The target is a universal stress protein.

Target sequence: MFKKILFCTDFSENSDWAFKYALNLARTYQAKLLILHVIPPDPVYLYPDQLYAYLPEERIEEYEVSEKEKADRELNSYYIQRMNGFKDYKVIFKKGVAFYEIIQTAREESIDLIVMGTHGRTGLDHILFGSTAEKVVRKSPYPVLTVRLPGKKFVMP

Starting minibinder: HKKYLLVTESMVGELVIYIIDDYVEMDLFHGNARMRIIADNDIATIIYEEDGKVTERTVKLPEVQ

Co-folded model of the target and the binder:
């Protein structure tokens, strides 16, 4: 019996497709829908091959505020408008490594189900999971529902 | 337009209720079990795998009013 559902988004087409099914489950069970976005780590961690001085704390804080503002606009654009009157939801932003923050948030919020889209639409239709989804599935103590964006069907010659 | 109801069991015996209105592929993972769902409107194929044992069935789904 699901009471709290965690929907994880990176604002990709895969996540957008999965949102419909997360919302449908939340409605069906009258569950609380938590929407999680994980903001990437500090720029130094994202670009390890570049020669960077350590960023001052003030510049890191400015980066975080800017990323949250982008996420708020996209969240309103993609998800809040599509709630169609569903009100029992909460938005959560975290900073860090996506799979870790997803599992930590699920524990902190007492989540019954994690819902996420599969990533990895890099032009290879046989790839079922992005690296984040694969790690969440492997490491989660909670049930995980992955939803795949429909691709072109494989057609034999 | 039309919505269809898919009811499955979770890996712990609870019901999981899905609303299907288009083509979708989903996987429910828990522990060492995987339930793959390939649904297209009123037809769903369910593939359950646990400890190397695999079962598969295809069902026709009732419409939700």
């Amino acid at each position: 019996m699901f009471k709290k559902i965690l929907f994880c988004t990176d604002f990709s087409e895969n996540s957008d497709w999965a949102f419909k099914y997360a919302l449908n489950l939340a409605r069906t069970y009258q569950a609380k829908l938590l929407i999680l976005h994980v903001i990437p780590p500090d720029p130094v961690y994202l670009y390890p091959d570049q020669l960077y001085a350590y960023l001052p704390e003030e510049r890191i804080e400015e980066y975080e505020v800017s990323e949250k503002e982008k996420a708020d606009r996209e969240l309103n654009s993609y998800y809040i408008q599509r709630m169609n009157g569903f009100k029992d939801y909460k938005v959560i932003f975290k900073k860090g490594v996506a799979f870790y923050e997803i599992i930590q948030t699920a524990r902190e919020e007492s989540i019954d189900l994690i819902v996420m889209g599969t990533h990895g639409r890099t032009g290879l239709d046989h790839i079922l999971f992005g690296s984040t989804a694969e790690k969440v599935v492997r490491k989660s103590p909670y049930p995980v529902l992955t939803v795949r964006l429909p691709g072109k069907k494989f057609v034999m010659p | 337009h039309k919505k269809y109801l898919l009811v499955t069991e979770s890996m712990v015996g609870e019901l999981v209720i899905y609303i299907i209105d288009d083509y979708v592929e989903m996987d429910l993972f828990h522990g060492n079990a995987r339930m793959r769902i390939i649904a297209d409107n009123d037809i769903a194929t369910i593939i359950y795998e646990e400890d190397g044992k695999v079962t598969e069935r295809t069902v026709k789904l009732p419409e939700v009013q």

All structures and binding outcomes here were computed predictions, and none was measured in an experiment.

The first trial was Asp27Val, and predicted affinity dropped sharply. Asp27 sat on the binder's third strand, where its backbone hydrogen-bonded to the backbone of target Thr146. Valine could in principle make the same bond, and it usually suits a strand, yet the variant could not be placed reliably on the target. That contact alone did not explain the loss, and the starting design was kept.

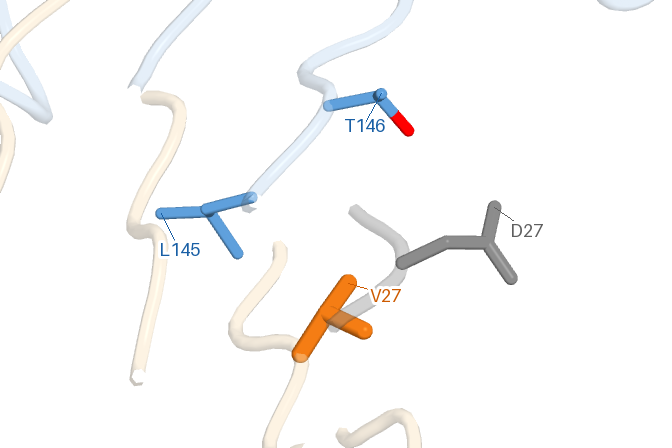
Asp27Val laid onto the earlier pose, with the old side chain in gray, the new one in orange, and target Leu145 and Thr146 in blue. These views use one predicted model apiece and draw its polar contacts as dashes; the text counts only contacts that most of the models share.

My read on the next trial, His30Asn, was a probable large loss in predicted affinity. His30, farther along the third strand, had rested against target Pro143, and with asparagine there the binding mode became uncertain. A flat ring can sit well against proline, so the smaller amide may have offered too little surface. Histidine stayed.

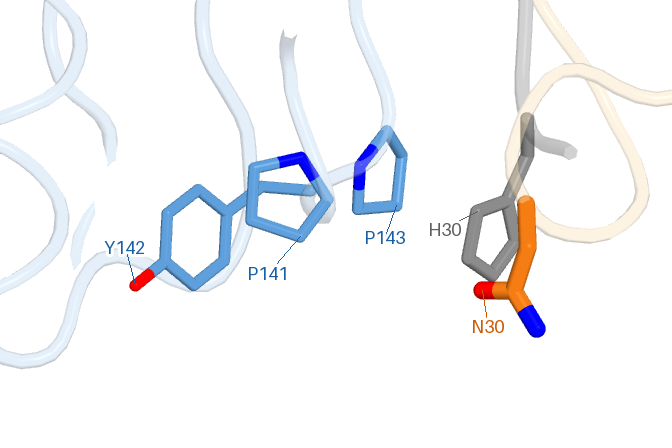
His30Asn overlaid on the earlier pose, beside target Pro141, Tyr142 and Pro143.

Asp27Tyr came out as a major predicted regression from the best design so far. The backbone pairing with target Thr146 gave way to a complex with no dependable geometry. Since both a small branched residue and a large aromatic one failed here, I suspected that aspartate's charge or polarity mattered in a way the contacts did not reveal.

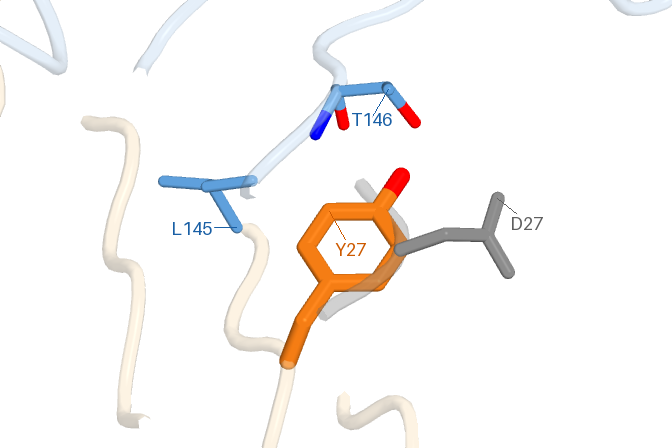
Asp27Tyr superimposed on the earlier pose, with target Leu145 and Thr146.

For Ile19Phe, modelled binding went down a long way. Ile19, on the binder's second strand, had only grazed Tyr21, Asn24 and Thr28 on a target helix, and the phenylalanine variant found no convincing placement. Light contact does not guarantee spare room, and a rigid ring may have been too bulky for that spot. The mutation was dropped.

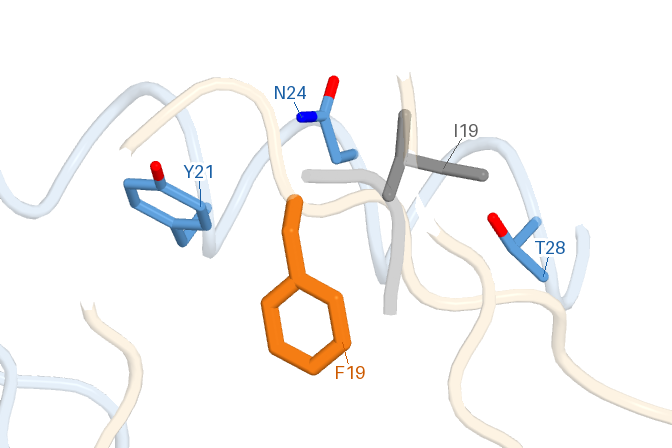
Ile19Phe on the earlier pose, near target Tyr21, Asn24 and Thr28.

What Leu28Tyr did to predicted binding was weaken it greatly. Leu28, on the third strand, had made a hydrophobic contact with target Leu145, whereas the tyrosine variant gave no trustworthy interface. My inference was that a larger ring with a polar hydroxyl fitted poorly against this aliphatic patch.

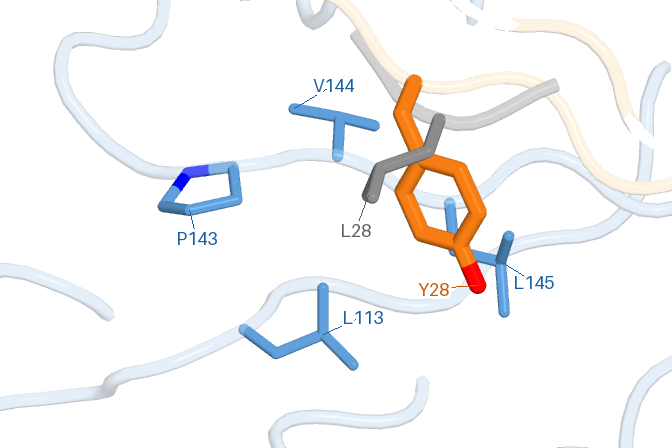
Leu28Tyr laid onto the earlier pose, with target Leu113, Pro143, Val144 and Leu145.

With Tyr23Gln in place, computed binding fell steeply. Tyr23, at the start of the binder's third strand, had leaned on target loop residue Pro150, and after the mutation the binder's position was unresolved. Aromatic faces pair well with proline rings, and a flexible polar glutamine was plausibly a poor substitute, either there or within the binder's own fold.

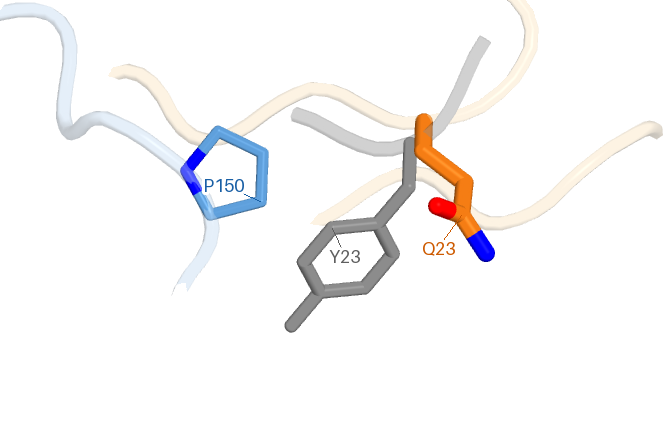
Tyr23Gln overlaid on the earlier pose, next to target Pro150.

Predicted affinity for the Leu28Asn variant went far down. Leucine's contact with target Leu145 had no reliable counterpart in the new model. Asparagine is not much smaller than leucine and branches at the same point, so polarity seemed the likelier problem. An amide gives up favorable interactions with water when buried against hydrocarbon.

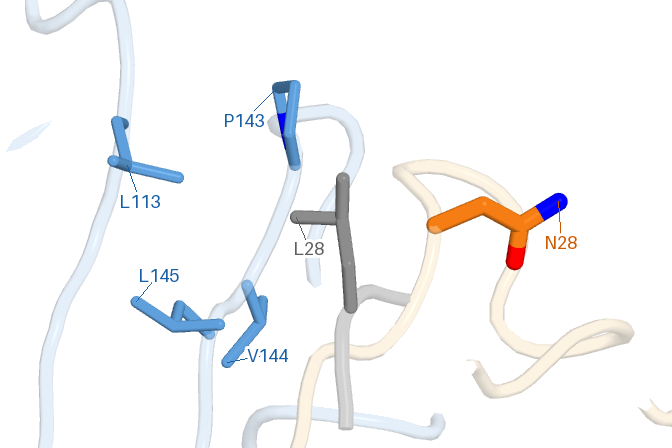
Leu28Asn on the earlier pose, among target Leu113, Pro143, Val144 and Leu145.

I read Leu28Asp as probably a large loss in modelled affinity. Once again the leucine facing target Leu145 was gone, and no clear docking arrangement emerged. Burying a carboxylate generally costs even more than burying an amide, so this supported the idea that the position needed a nonpolar side chain.

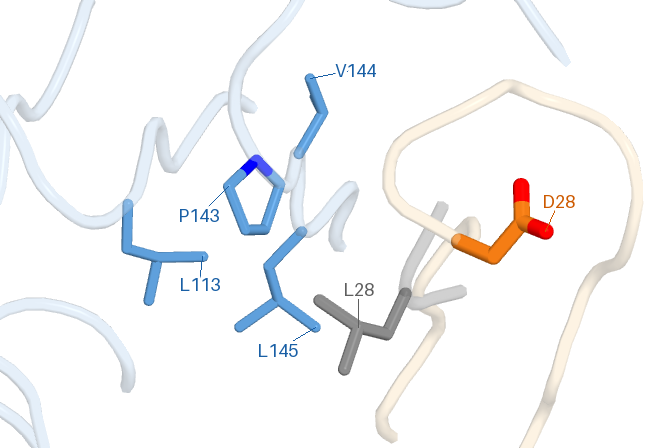
Leu28Asp superimposed on the earlier pose, with target Leu113, Pro143, Val144 and Leu145.

The Met26Gln trial was a severe predicted step back from the best design so far, which was still the starting sequence. From the third strand, Met26 had reached both Tyr21 on the target's helix and Leu145 and Val147 on its strand. The glutamine variant had no well-defined placement. Glutamine has a similar length but ends in a polar amide, which likely suited those hydrophobic neighbors much less than a thioether did.

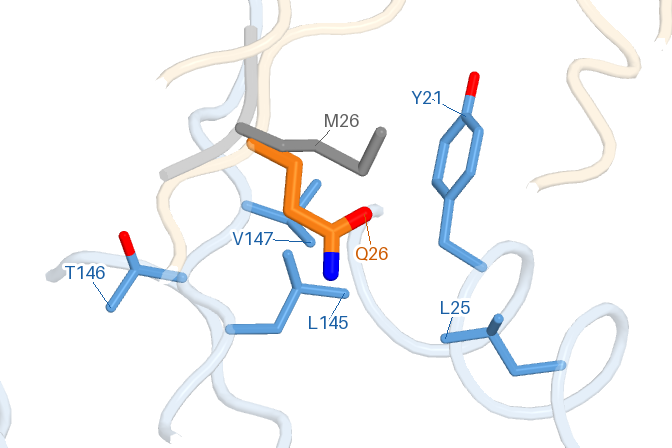
Met26Gln laid onto the earlier pose, with target Tyr21, Leu25, Leu145, Thr146 and Val147.

For Ile17Val, predicted binding went up. Ile17, on the second strand, had touched target Thr28 and Tyr29 while its backbone hydrogen-bonded to Tyr29. Valine kept the hydrogen bond and the Thr28 contact but no longer packed against Tyr29. Elsewhere, binder Phe29 lost contact with target Phe129, and binder Arg36 came near the like-charged target Arg148.

None of that obviously explained a gain, although removing one carbon may have let the strand settle more comfortably against the helix. This variant became the best design so far.

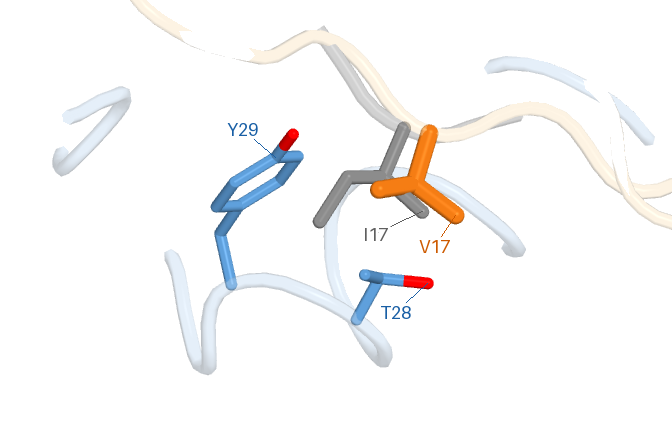
Ile17Val beside target Thr28 and Tyr29.

What Asp22Pro did to modelled binding was strengthen it. Asp22, in the loop between the second and third strands, had lain against target Trp17, while proline made no lasting target contact. Its neighbors gained some, though: binder Ile20 now met target Tyr21, and binder Asp21 hydrogen-bonded to that tyrosine through both backbone and side chain. Meanwhile, binder Tyr23 eased away from target Pro150, and binder Met26 from target Tyr21.

Proline restricts the backbone, so it may have held the loop in a shape that presented the adjacent residues better. It was carried forward along with Val17.

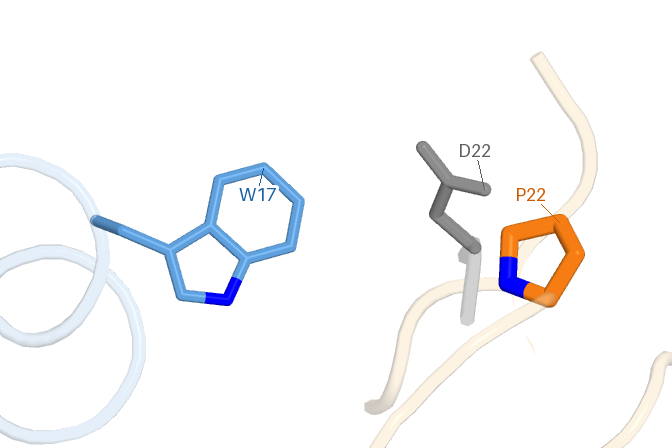
Asp22Pro shown with target Trp17.

With Phe29Met in place, expected binding fell heavily. Phe29, on the third strand, had nestled against target Val137 and Thr146 and paired its backbone with that of target Val144. The methionine variant could not be docked with any certainty. Being hydrophobic was apparently not enough here, and the breadth and rigidity of the ring probably counted. Phenylalanine stayed.

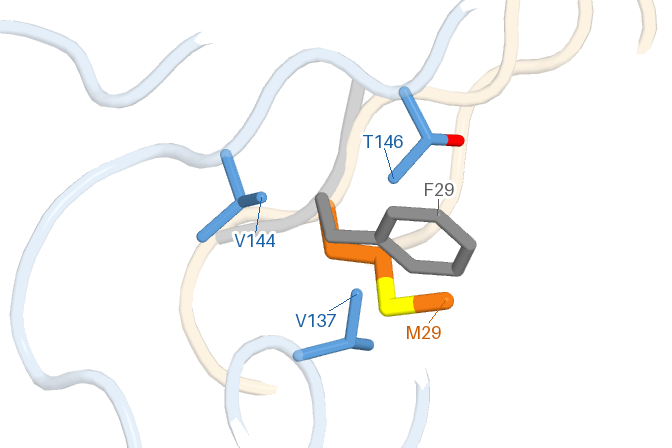
Phe29Met overlaid on the earlier pose, with target Val137, Val144 and Thr146.

Predicted affinity for Arg36Val was far lower than for the best design so far. Arg36, on the binder's fourth strand, had only brushed target Met156, yet valine left the complex poorly defined. So faint a contact did not account for the result. Arginine may have mattered to the binder's own sheet, but that was only a guess.

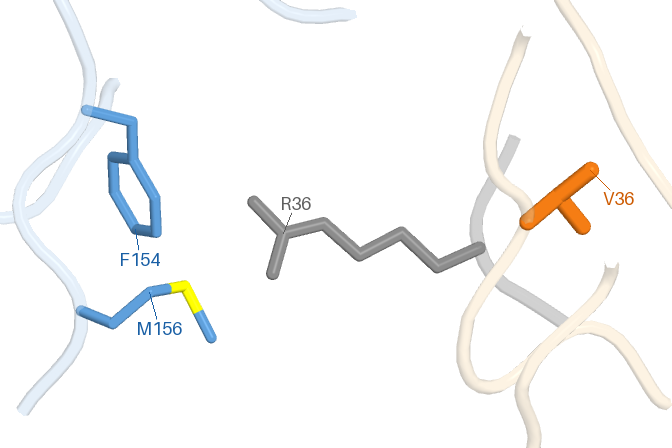
Arg36Val on the earlier pose, near target Phe154 and Met156.

My read on Asp21Arg was a probable steep loss in computed affinity. In the binder's loop, Asp21 had formed a salt bridge with target Lys20, hydrogen-bonded to target Tyr21 and touched target Trp17. No credible bound arrangement remained with arginine. Reversing the charge likely turned attraction to the lysine into repulsion, and the longer side chain would have struggled to preserve the hydrogen-bond geometry.

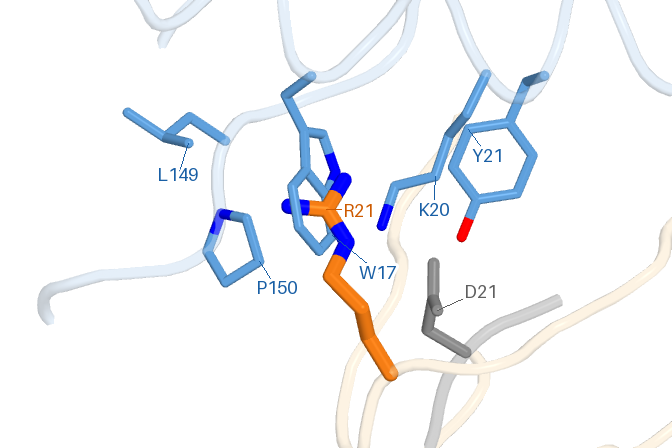
Asp21Arg superimposed on the earlier pose, with target Trp17, Lys20, Tyr21, Leu149 and Pro150.

Tyr23Thr registered as a large predicted regression from the best design so far. By this stage binder Tyr23 only skimmed target Trp17 and Pro150, but the threonine variant still lacked a reliable binding mode. Together with the glutamine result, that suggested a need for the aromatic ring, perhaps to support the nearby turn, which the target contacts alone did not show.

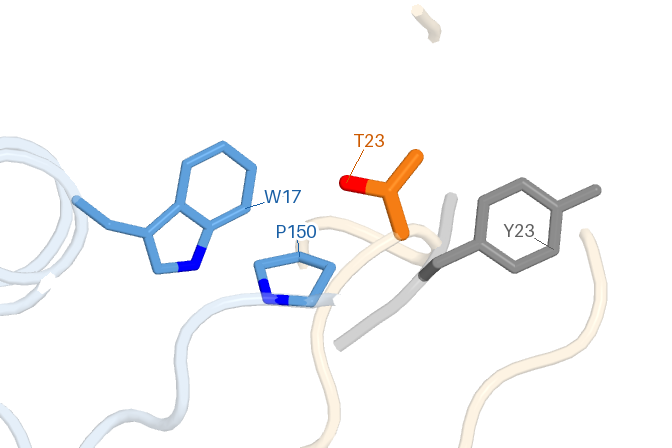
Tyr23Thr laid onto the earlier pose, beside target Trp17 and Pro150.

For Leu28Met, predicted binding stayed about where it was. Methionine preserved leucine's contact with target Leu145 and also reached target Leu113. Its tolerance, where tyrosine, asparagine and aspartate had failed, fitted a preference for a medium-sized nonpolar side chain. The added contact brought no clear benefit, so leucine was retained.

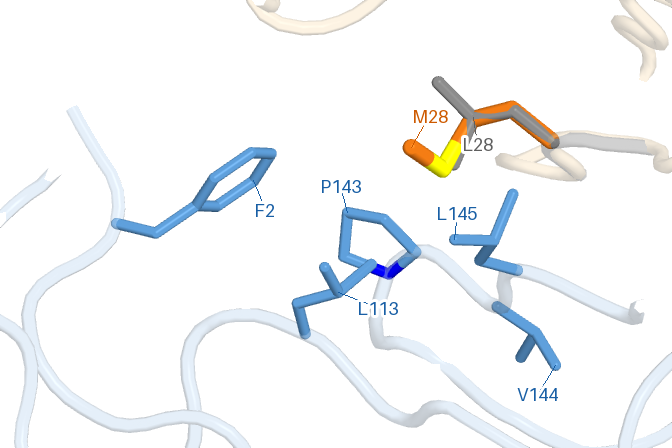
Leu28Met among target Phe2, Leu113, Pro143, Val144 and Leu145.

What Phe29Pro did to computed binding was weaken it drastically. Phenylalanine had supplied both packing against target Val137 and Thr146 and a backbone hydrogen bond with target Val144, and the proline variant had no settled position. Proline lacks the aromatic ring and the backbone NH, and it fits poorly in strands, so it may have disrupted packing and strand pairing together.

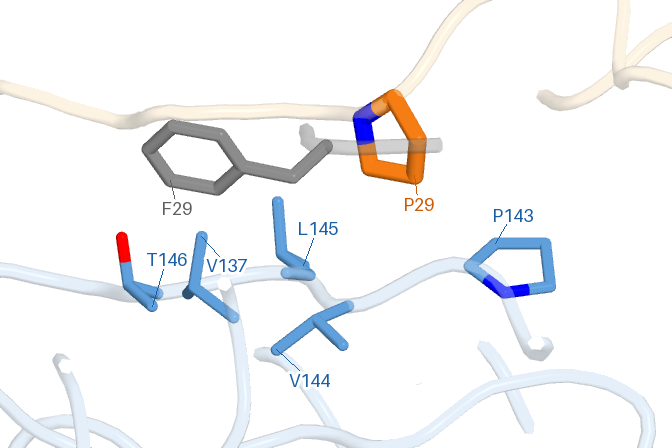
Phe29Pro overlaid on the earlier pose, with target Val137, Pro143, Val144, Leu145 and Thr146.

With Asn41Gly in place, predicted binding rose by a large margin. Neither residue at this binder loop position made a persistent contact with the target, and the differences appeared elsewhere. Binder Val12 gained contacts with target Phe2 and Pro143, and the backbone of binder Glu14 gained a hydrogen bond to target Tyr29 as binder Leu15 lost one. Binder Glu14 also left target Met1, and binder Val16 left target Phe2.

Glycine can adopt backbone angles that strain other residues, so it may have relaxed a turn and let the sheet sit differently, though the contacts did not establish that link. The mutation was kept.

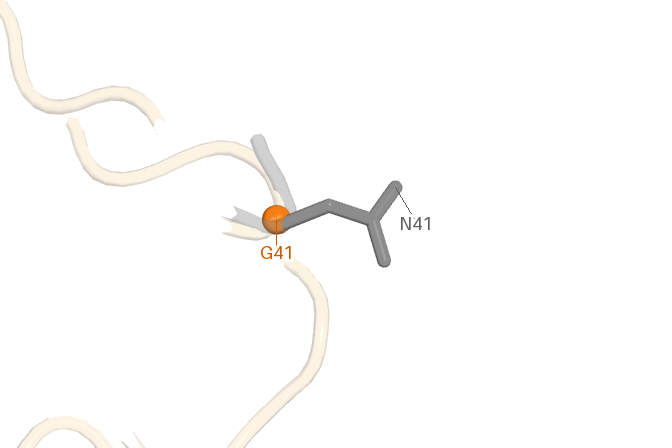
Asn41Gly, with no target residue close enough to be drawn.

The best design overall combined Ile17Val, Asp22Pro and Asn41Gly, and it was predicted to bind far better than the start, with a confidently modelled interface.

Final sequence: HKKYLLVTESMVGELVVYIIDPYVEMDLFHGNARMRIIADGDIATIIYEEDGKVTERTVKLPEVQ

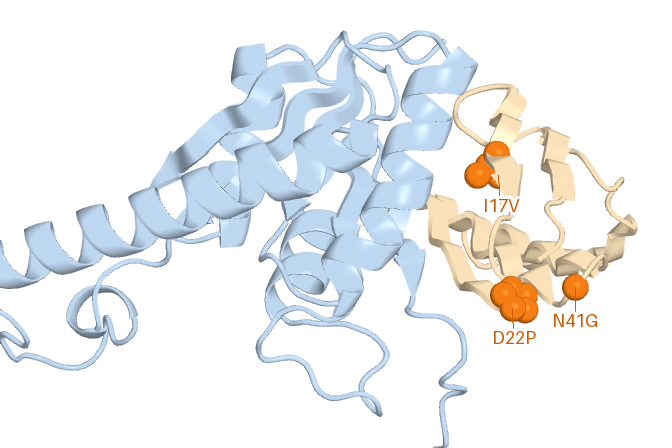
The whole final complex, with the target in pale blue, the binder in pale orange and the side chains that differ from the start as orange spheres.

For this target, the predictions favored a binder strand paired with the target's own, using the backbones of binder Glu25, Asp27 and Phe29 against target Arg148, Thr146 and Val144. Along that strand they favored hydrophobic Met26 against target Leu145 and Val147, leucine or methionine at binder position 28 against target Leu145, and aromatic Phe29 against target Phe129, Val137 and Thr146. The ring of binder His30 against target Pro143 was also worth keeping.

On the target's helix, the favored arrangement had modest hydrophobic side chains, with binder Val16 on target Thr28, binder Val17 on target Leu25, and binder Ile20 and Val24 around target Tyr21. An acidic residue at binder position 21 complemented target Lys20, while binder Val12 covered target Phe2 and Pro143. Proline at binder position 22 and glycine at 41 improved predicted binding without steady target contacts of their own, probably through loop shape.

The predictions argued against polar replacements at binder positions 26 and 28, a positive charge at 21, extra bulk at 19, and removing the aromatic rings at 23, 29 or 30. They also favored leaving binder Asp27 and Arg36 alone, since a side chain with little visible role at the interface was not necessarily safe to change.